Side-chain changes in a nanobody against Sm protein F

The target was eukaryotic Sm protein F: MSLTIKNPKQLLQELTGKSVAVKLKWGMEYRGVLKSFDNYMNFQLLNTEEYIDGVSQGNLGECLIRAHMP

The starting binder was this nanobody, numbered sequentially like the target: QLQLVETGGGLVKPGGSLRLSCVVSGFTSSDYLLAWVRQAPGKELEWVSSISGSDGEPYYEDSVKGRFTISTDNAKNTLYLQMSSLKPEDTAVYYCARFDVGGLAILYWGQGTQVTVSS

Backbone model:
């Protein structure tokens, strides 16, 4: 992926349909395929795997992740 | 490990200035985007500004263009947002964000710092 994209909203649009990781401040990480995002920093992920401190907690399937909330 | 820590928020009168800082620690990727995002009470998140970590090219949303300046100090791994000519409409929680790319895309978010512009 090239860094010609300077707008974060455009970058998230480009990432839709691709594998992403959303890492929260407390050490929780969610890896999955980005299905959609909104203007409230909510990310809908498919085939979502939750990691806490690097240890897989299991597959959650389709999840809504609030990236800026505790 | 990886952390984004915002500082510099506060109460300021209209027309005033503030500089926000975000320390980005624990990372070595050369392909990344740093961004400032804000959320006013009851409103959607608004992308404010971004800067490429590799070439330093900035981007500004129209609402802040000419008033805000984004910059980095690579020696200190710090992202700045210099805010001038502040308006009550700039009142929001400001978040620092980092997007690592070049493989699995990784999105990082800070906890935010409050900026209040009021008489």
């Amino acid at each position: 992926m090239s860094l010609t994209i300077k707008n974060p909203k455009q970058l998230l649009q480009e990432l839709t349909g691709k594998s992403v990781a959303v890492k929260l401040k407390w050490g929780m990480e969610y890896r999955g395929v980005l299905k959609s995002f909104d203007n409230y920093m909510n990310f809908q992920l498919l085939n979502t795997e939750e990691y806490i401190d690097g240890v897989s907690q299991g597959n959650l399937g389709e999840c809504l992740i609030r990236a800026h909330m505790p | 490990q990886l952390q984004l820590v915002e500082t510099g928020g506060g109460l300021v009168k209209p027309g005033g200035s503030l500089r926000l800082s975000c320390v980005v620690s624990g990372f070595t990727s050369s392909d990344y985007l740093l961004a400032w995002v804000r959320q006013a009470p009851g409103k959607e998140l608004e992308w404010v500004s971004s800067i490429s970590g590799s070439d330093g090219e900035p981007y500004y949303e129209d609402s802040v263009k000419g008033r805000f300046t984004i910059s980095t100090d690579n020696a200190k791994n710090t992202l700045y947002l210099q805010m001038s000519s502040l308006k009550p409409e700039d009142t929001a929680v400001y978040y620092c964000a980092r997007f690592d790319v070049g493989g699995l895309a990784i999105l990082y978010w800070g906890q935010g710092t409050q900026v209040t512009v009021s008489s």

All structures and binding outcomes here were predicted by computation, and none came from an assay.

The first trial put aspartate in place of the binder's Ala35, tyrosine in place of Ser52, alanine in place of Val101 and valine in place of Ile106. Together they were predicted to reduce affinity, so the starting design remained the reference, the design to beat. Val101 had rested against target Leu3 and Leu11, and Ile106 against target Ala21, while Ala35 and Ser52 only grazed the target. Trimming hydrophobic side chains and adding a charge near target Pro8 could both have cost something, but the variant could not be placed reliably.

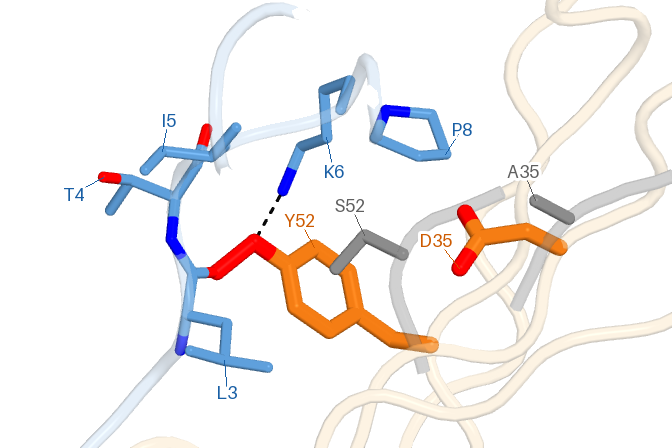
Tyrosine in place of Ser52 and aspartate in place of Ala35 near target Leu3, Lys6 and Pro8, with old side chains gray, new ones orange and target residues blue. The close-ups each come from a single predicted structure, whose polar contacts are dashed; a bond that most other predictions lack is treated as absent in the text.

The second trial put arginine in place of Leu104, in the binder's CDR3 loop. Relative to the reference, the predicted interaction was neither stronger nor weaker. Arginine lay along target Ser19, Val20 and Ala21 as leucine had, and added a hydrogen bond to Ser19. It also brought a positive charge close to target Arg31, which may have cancelled that gain.

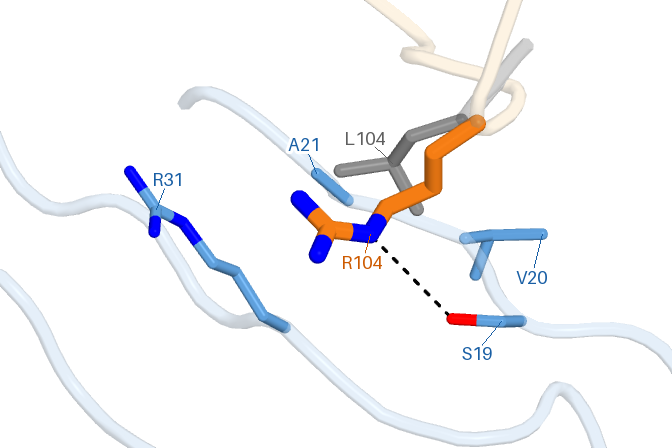
Arginine in place of Leu104, with target Ser19, Val20, Ala21 and Arg31.

When the next trial introduced isoleucine in place of the binder's Leu104, predicted binding held steady. Isoleucine still touched target Ser19 and Val20, though not Ala21, and binder Glu44 lost contact with target Tyr40. The position seemed tolerant of side-chain shape, and leucine stayed.

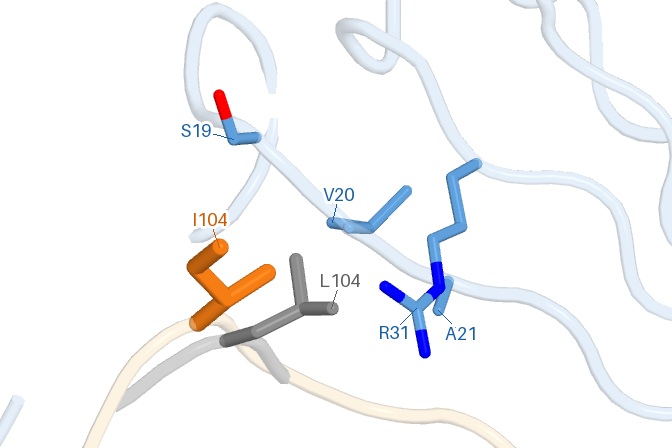
Isoleucine in place of Leu104, with target Ser19, Val20, Ala21 and Arg31.

After the fourth trial put isoleucine in place of the binder's Leu107 and glutamine in place of Tyr108, predicted affinity was higher, and this variant became the reference. Residue 107 kept its backbone hydrogen bonds to Ala21 and Lys23 in a target strand. Its side chain stayed on target Phe43 but traded target Leu12 for Val22, while glutamine leaned on target Lys23 as tyrosine had. Beta-branched residues such as isoleucine favor extended backbones, which may have suited the strand pairing, but neither change was tested alone.

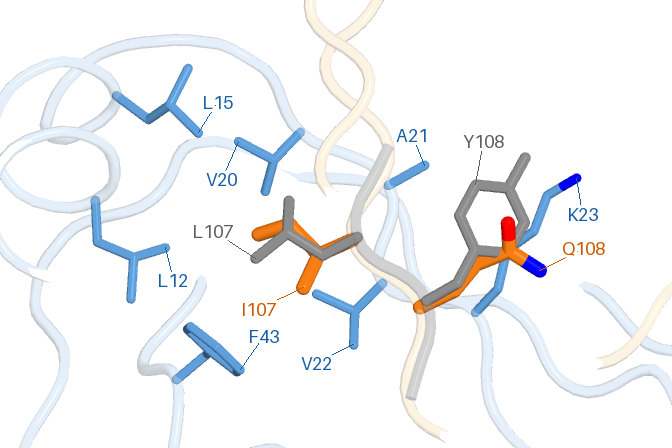
Isoleucine in place of Leu107 and glutamine in place of Tyr108, with target Leu12, Ala21, Val22, Lys23 and Phe43.

In the fifth trial, arginine in place of the binder's Ser50 was computed to be an affinity-reducing change. Serine had sat against target Pro8 and hydrogen-bonded to the backbone of target Lys6, whereas arginine made only glancing contacts. Binder Leu45 also lost its backbone bond to target Asn39, and binder Phe99 came off Pro8. A long, charged side chain probably did not fit here.

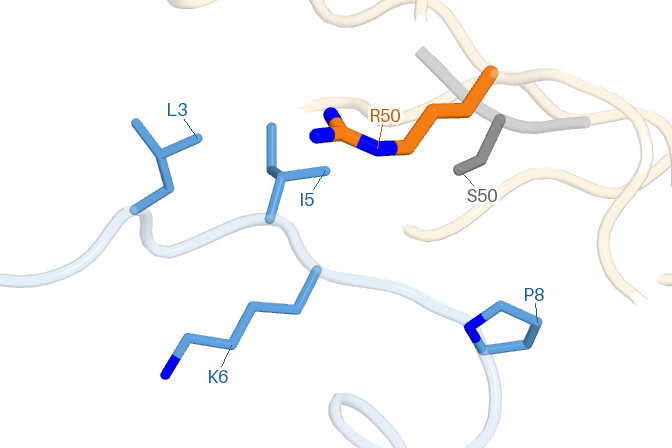
Arginine in place of Ser50, with target Leu3, Ile5, Lys6 and Pro8.

The sixth trial combined glutamate in place of the binder's Asp31, tyrosine in place of Leu33, glycine in place of Asp55 and leucine in place of Ile107. The modelled interaction was weaker than the reference's. Tyrosine hydrogen-bonded to the target backbone from Ser2 to Ile5, but gave up leucine's contacts with target Lys6, Pro8 and Leu11. Glycine removed a salt bridge to target Lys6, residue 107 exchanged target Val22 for Leu15, and binder Phe99 again left Pro8. Residue 31 had no lasting contact either way. The new hydrogen bonds apparently did not repay the combined losses.

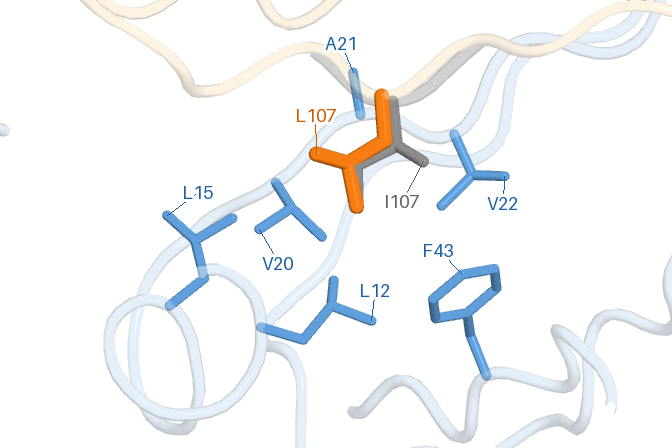
Leucine in place of Ile107, with target Leu15, Ala21, Val22 and Phe43.

When the seventh trial introduced threonine in place of the binder's Asp31 and phenylalanine in place of Ser52, predicted binding declined. Ser52 had touched target Lys6, while Asp31 had no regular partner. The ring may have crowded the target's N-terminal segment, but without a dependable model of the complex that remained a guess.

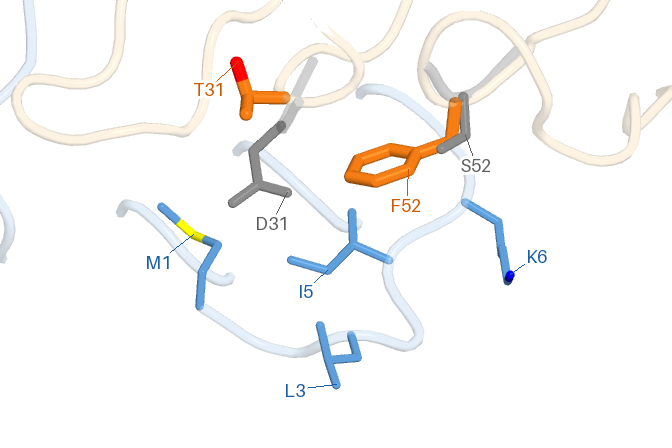
Phenylalanine in place of Ser52 and threonine in place of Asp31, with target Met1, Leu3, Ile5 and Lys6.

The eighth trial put threonine in place of the binder's Ser52, glutamate in place of Ser54, serine in place of Asp55 and glycine in place of Ala105. Afterward, computed affinity was lower. Target Lys6 lost both its contact with residue 52 and its salt bridge with residue 55, and the glutamate hardly reached the target. Ala105 had nestled against target Leu15 and Val20 with a backbone bond to Ala21, and glycine only brushed them. Its flexibility may have loosened the strand pairing, though the blame could not be assigned to one change.

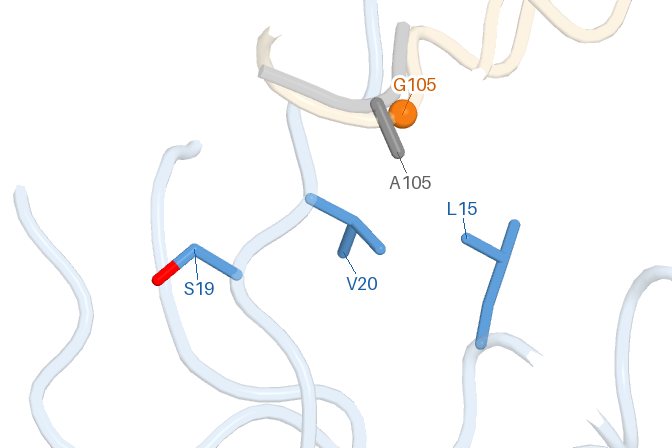
Glycine in place of Ala105, with target Leu15, Ser19 and Val20.

In the ninth trial, methionine in place of the binder's Ala105 was predicted to reduce affinity. It retained alanine's contacts with target Leu15 and Val20 and the backbone bond to Ala21, so the local contacts did not explain the drop. Farther away, binder Trp47 and Tyr59 altered their contacts and Phe99 lost target Pro8, suggesting that the extra bulk shifted the whole fit.

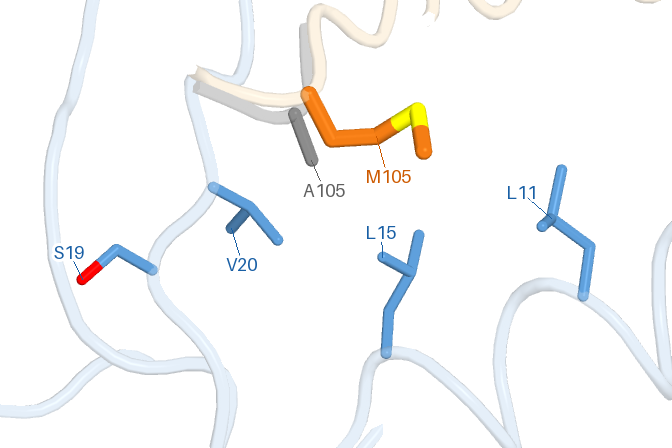
Methionine in place of Ala105, with target Leu11, Leu15, Ser19 and Val20.

The tenth trial put tyrosine in place of both Asp31 and Ala105 of the binder. Relative to the reference, this weakened the predicted interaction. Tyr31 found no stable partner. Tyr105 still met target Leu15 but lost target Val20 and the backbone bond to Ala21, and binder Phe99 parted from target Pro8. The large ring plausibly held CDR3 away from the target strand.

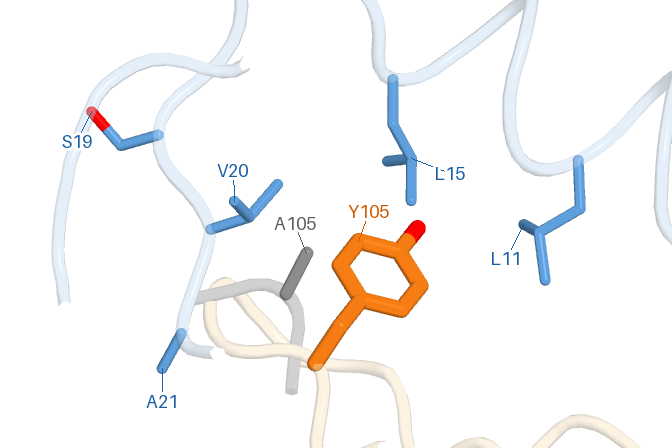
Tyrosine in place of Ala105, with target Leu11, Leu15, Val20 and Ala21.

The eleventh trial introduced methionine in place of the binder's Leu33, isoleucine in place of Ser52, leucine in place of Val101 and proline in place of Ala105. Predicted binding improved, and all four changes passed into the new reference. Met33 kept target Lys6, Pro8 and Leu11, Ile52 reached target Ile5 as well as Lys6, and residue 101 moved from target Leu3 to Leu11 on the helix. Pro105 lost target Val20 but retained Leu15 and the backbone bond to Ala21, which proline can accept through its carbonyl. Better hydrophobic packing or a stiffer CDR3 could each have contributed.

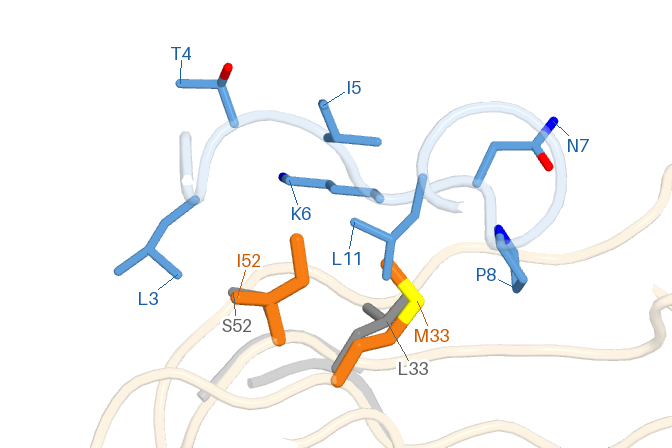
Methionine in place of Leu33 and isoleucine in place of Ser52, with target Ile5, Lys6, Pro8 and Leu11.

After the twelfth trial put methionine in place of the binder's Ile52 and tryptophan in place of Ile106, expected affinity was lower. Methionine lost isoleucine's hold on target Ile5 and Lys6, while tryptophan added target Ala21 to the existing contact with Lys23. Either change could have been responsible, since tryptophan also displaced a beta-branched residue from the paired stretch of CDR3.

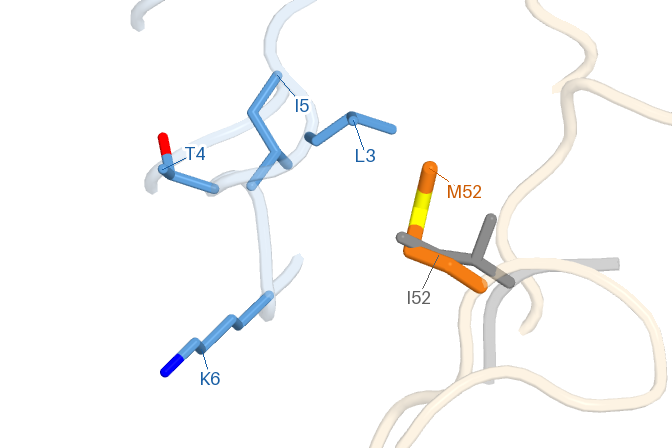
Methionine in place of Ile52, with target Leu3, Thr4, Ile5 and Lys6.

In the thirteenth trial, aspartate in place of the binder's Glu57 was modelled as an affinity-neutral change and was not kept. Glutamate had only skimmed target Lys6, whereas aspartate settled against it and formed a salt bridge. Such pairs often gain little because both charges must shed water, which may have applied here.

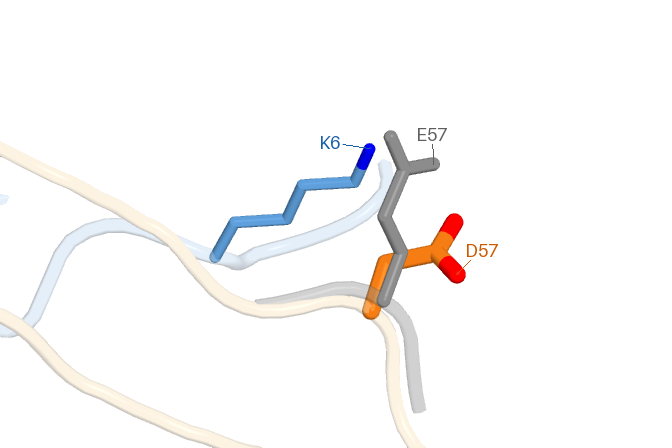
Aspartate in place of Glu57, with target Lys6.

The fourteenth trial put serine back in place of the binder's Ile52, leaving the predicted interaction about as strong as the reference's. Serine lost target Ile5 and scarcely reached Lys6. Isoleucine stayed, but its packing appeared dispensable, which pointed to the other changes as the likelier source of the eleventh trial's gain.

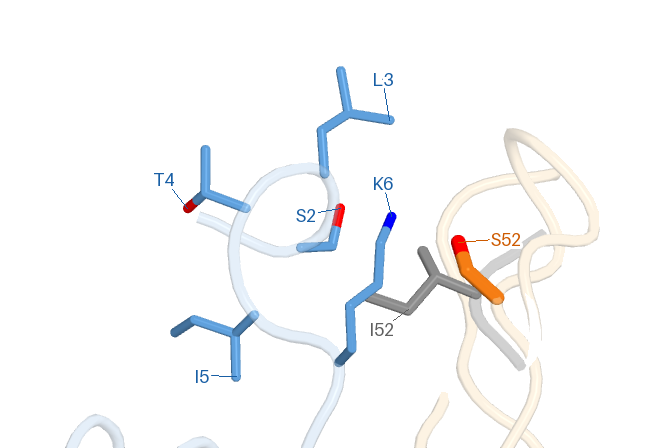
Serine in place of Ile52, with target Ser2 through Lys6.

When the fifteenth trial introduced glycine in place of the binder's Leu104, aspartate in place of Pro105, methionine in place of Ile106 and asparagine in place of Ile107, predicted binding declined sharply. This stretch had paired with the backbone of target Ala21 and Lys23 and covered target Leu15, Val20 and Phe43. No trustworthy arrangement emerged for the variant. Offering charged and polar groups to that greasy surface while loosening the backbone probably undid the pairing.

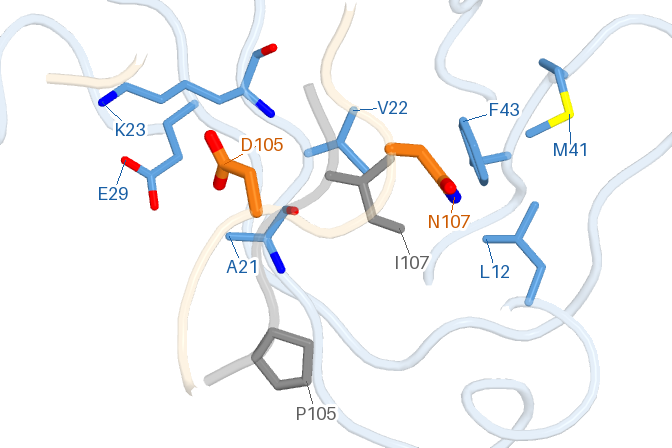
Asparagine in place of Ile107 and aspartate in place of Pro105, laid onto the reference's pose, with target Leu12, Ala21, Val22, Lys23 and Phe43.

After the sixteenth trial put serine in place of the binder's Asp55, predicted affinity was higher, and the variant became the reference. Asp55 no longer had its earlier salt bridge, and serine made no persistent contact either. The only new interaction was a hydrogen bond elsewhere, from binder Tyr95 to target His68, so the contacts offered no direct explanation.

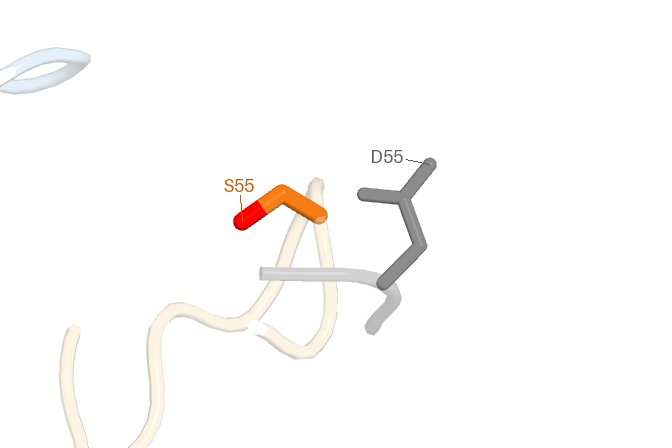
Serine in place of Asp55, with no target residue near enough to draw.

In the seventeenth trial, valine in place of the binder's Phe99 was predicted to be an affinity-reducing change. The ring had spanned Pro8, Leu11 and Leu12 on the target helix, and valine reached only Leu11. Binder Leu101 slid from target Leu11 to Leu15, and binder Tyr95 lost its hydrogen bond to target His68. Valine was presumably too small to cover this face of the helix.

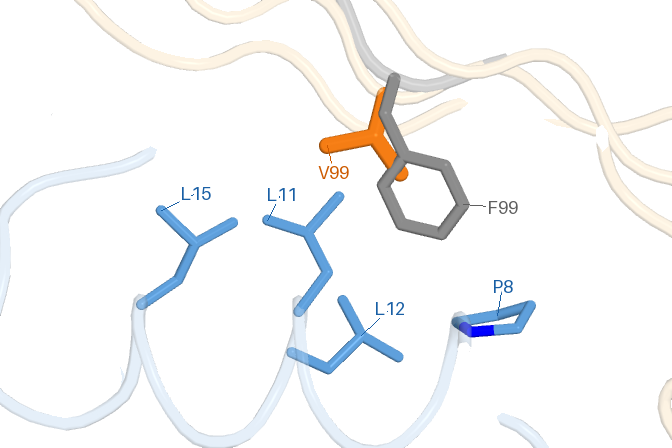
Valine in place of Phe99, with target Pro8, Leu11, Leu12 and Leu15.

The eighteenth trial put asparagine in place of the binder's Tyr59. Relative to the reference, the computed interaction was weaker. Tyrosine had lain across target Lys6, Asn7 and Pro8 and hydrogen-bonded to Asn7, while asparagine touched only Lys6. Binder Ser50 also lost target Pro8, and binder Ile52 and Glu57 lost their packing against Lys6, so the ring seemed to help seat this segment against CDR2.

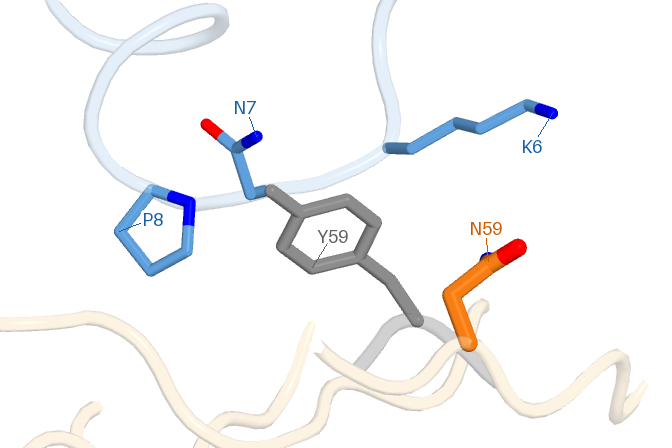
Asparagine in place of Tyr59, with target Lys6, Asn7 and Pro8.

The best design was the reference from the sixteenth trial, differing from the start by Met33, Ile52, Ser55, Leu101, Pro105, Ile107 and Gln108. It was predicted to bind far better than the starting nanobody, with moderate confidence in the modelled interface.

Its sequence was: QLQLVETGGGLVKPGGSLRLSCVVSGFTSSDYMLAWVRQAPGKELEWVSSIIGSSGEPYYEDSVKGRFTISTDNAKNTLYLQMSSLKPEDTAVYYCARFDLGGLPIIQWGQGTQVTVSS

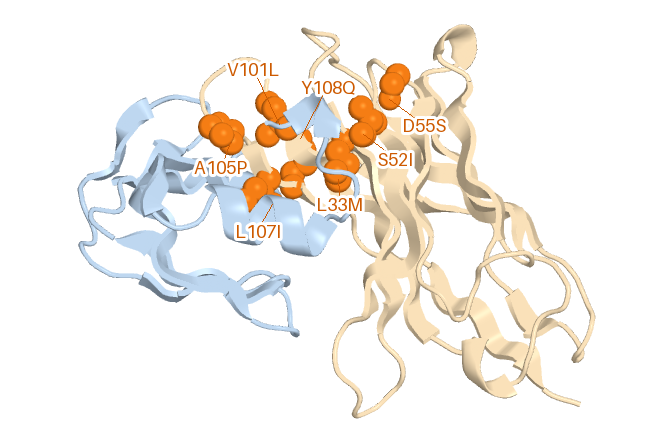
The whole final complex, with the target pale blue, the binder pale orange and the side chains that differ from the start as orange spheres.

The predictions favored a binder whose CDR3 paired backbone to backbone with target Ala21 and Lys23 and covered the neighboring hydrophobic surface. That meant a compact alanine or proline at binder position 105, against target Leu15, and an aliphatic side chain at 107, against target Phe43, preferably isoleucine accompanied by Gln108. Binder position 104 accepted leucine, isoleucine or arginine.

On the target helix and the loop before it, the predictions favored the binder's aromatic Phe99 and Tyr59, a small hydrogen-bonding Ser50, and nonpolar side chains at 33 and 101. Binder position 52 could be serine or isoleucine, and serine beat aspartate at 55 once that aspartate had no salt bridge. The binder's framework residues Glu44, Leu45, Trp47, Tyr95 and Trp109 completed the interface around target Asn39 to Met41, Ala67 and His68, but were never varied.

The predictions argued against bulk at binder positions 50 and 105, smaller replacements for the rings at 59 and 99, and a flexible, polar rewrite of 104 to 107. Several designs with weaker predicted binding separated binder Phe99 from target Pro8, which made that contact look more worth preserving than an extra hydrogen bond or salt bridge was worth adding.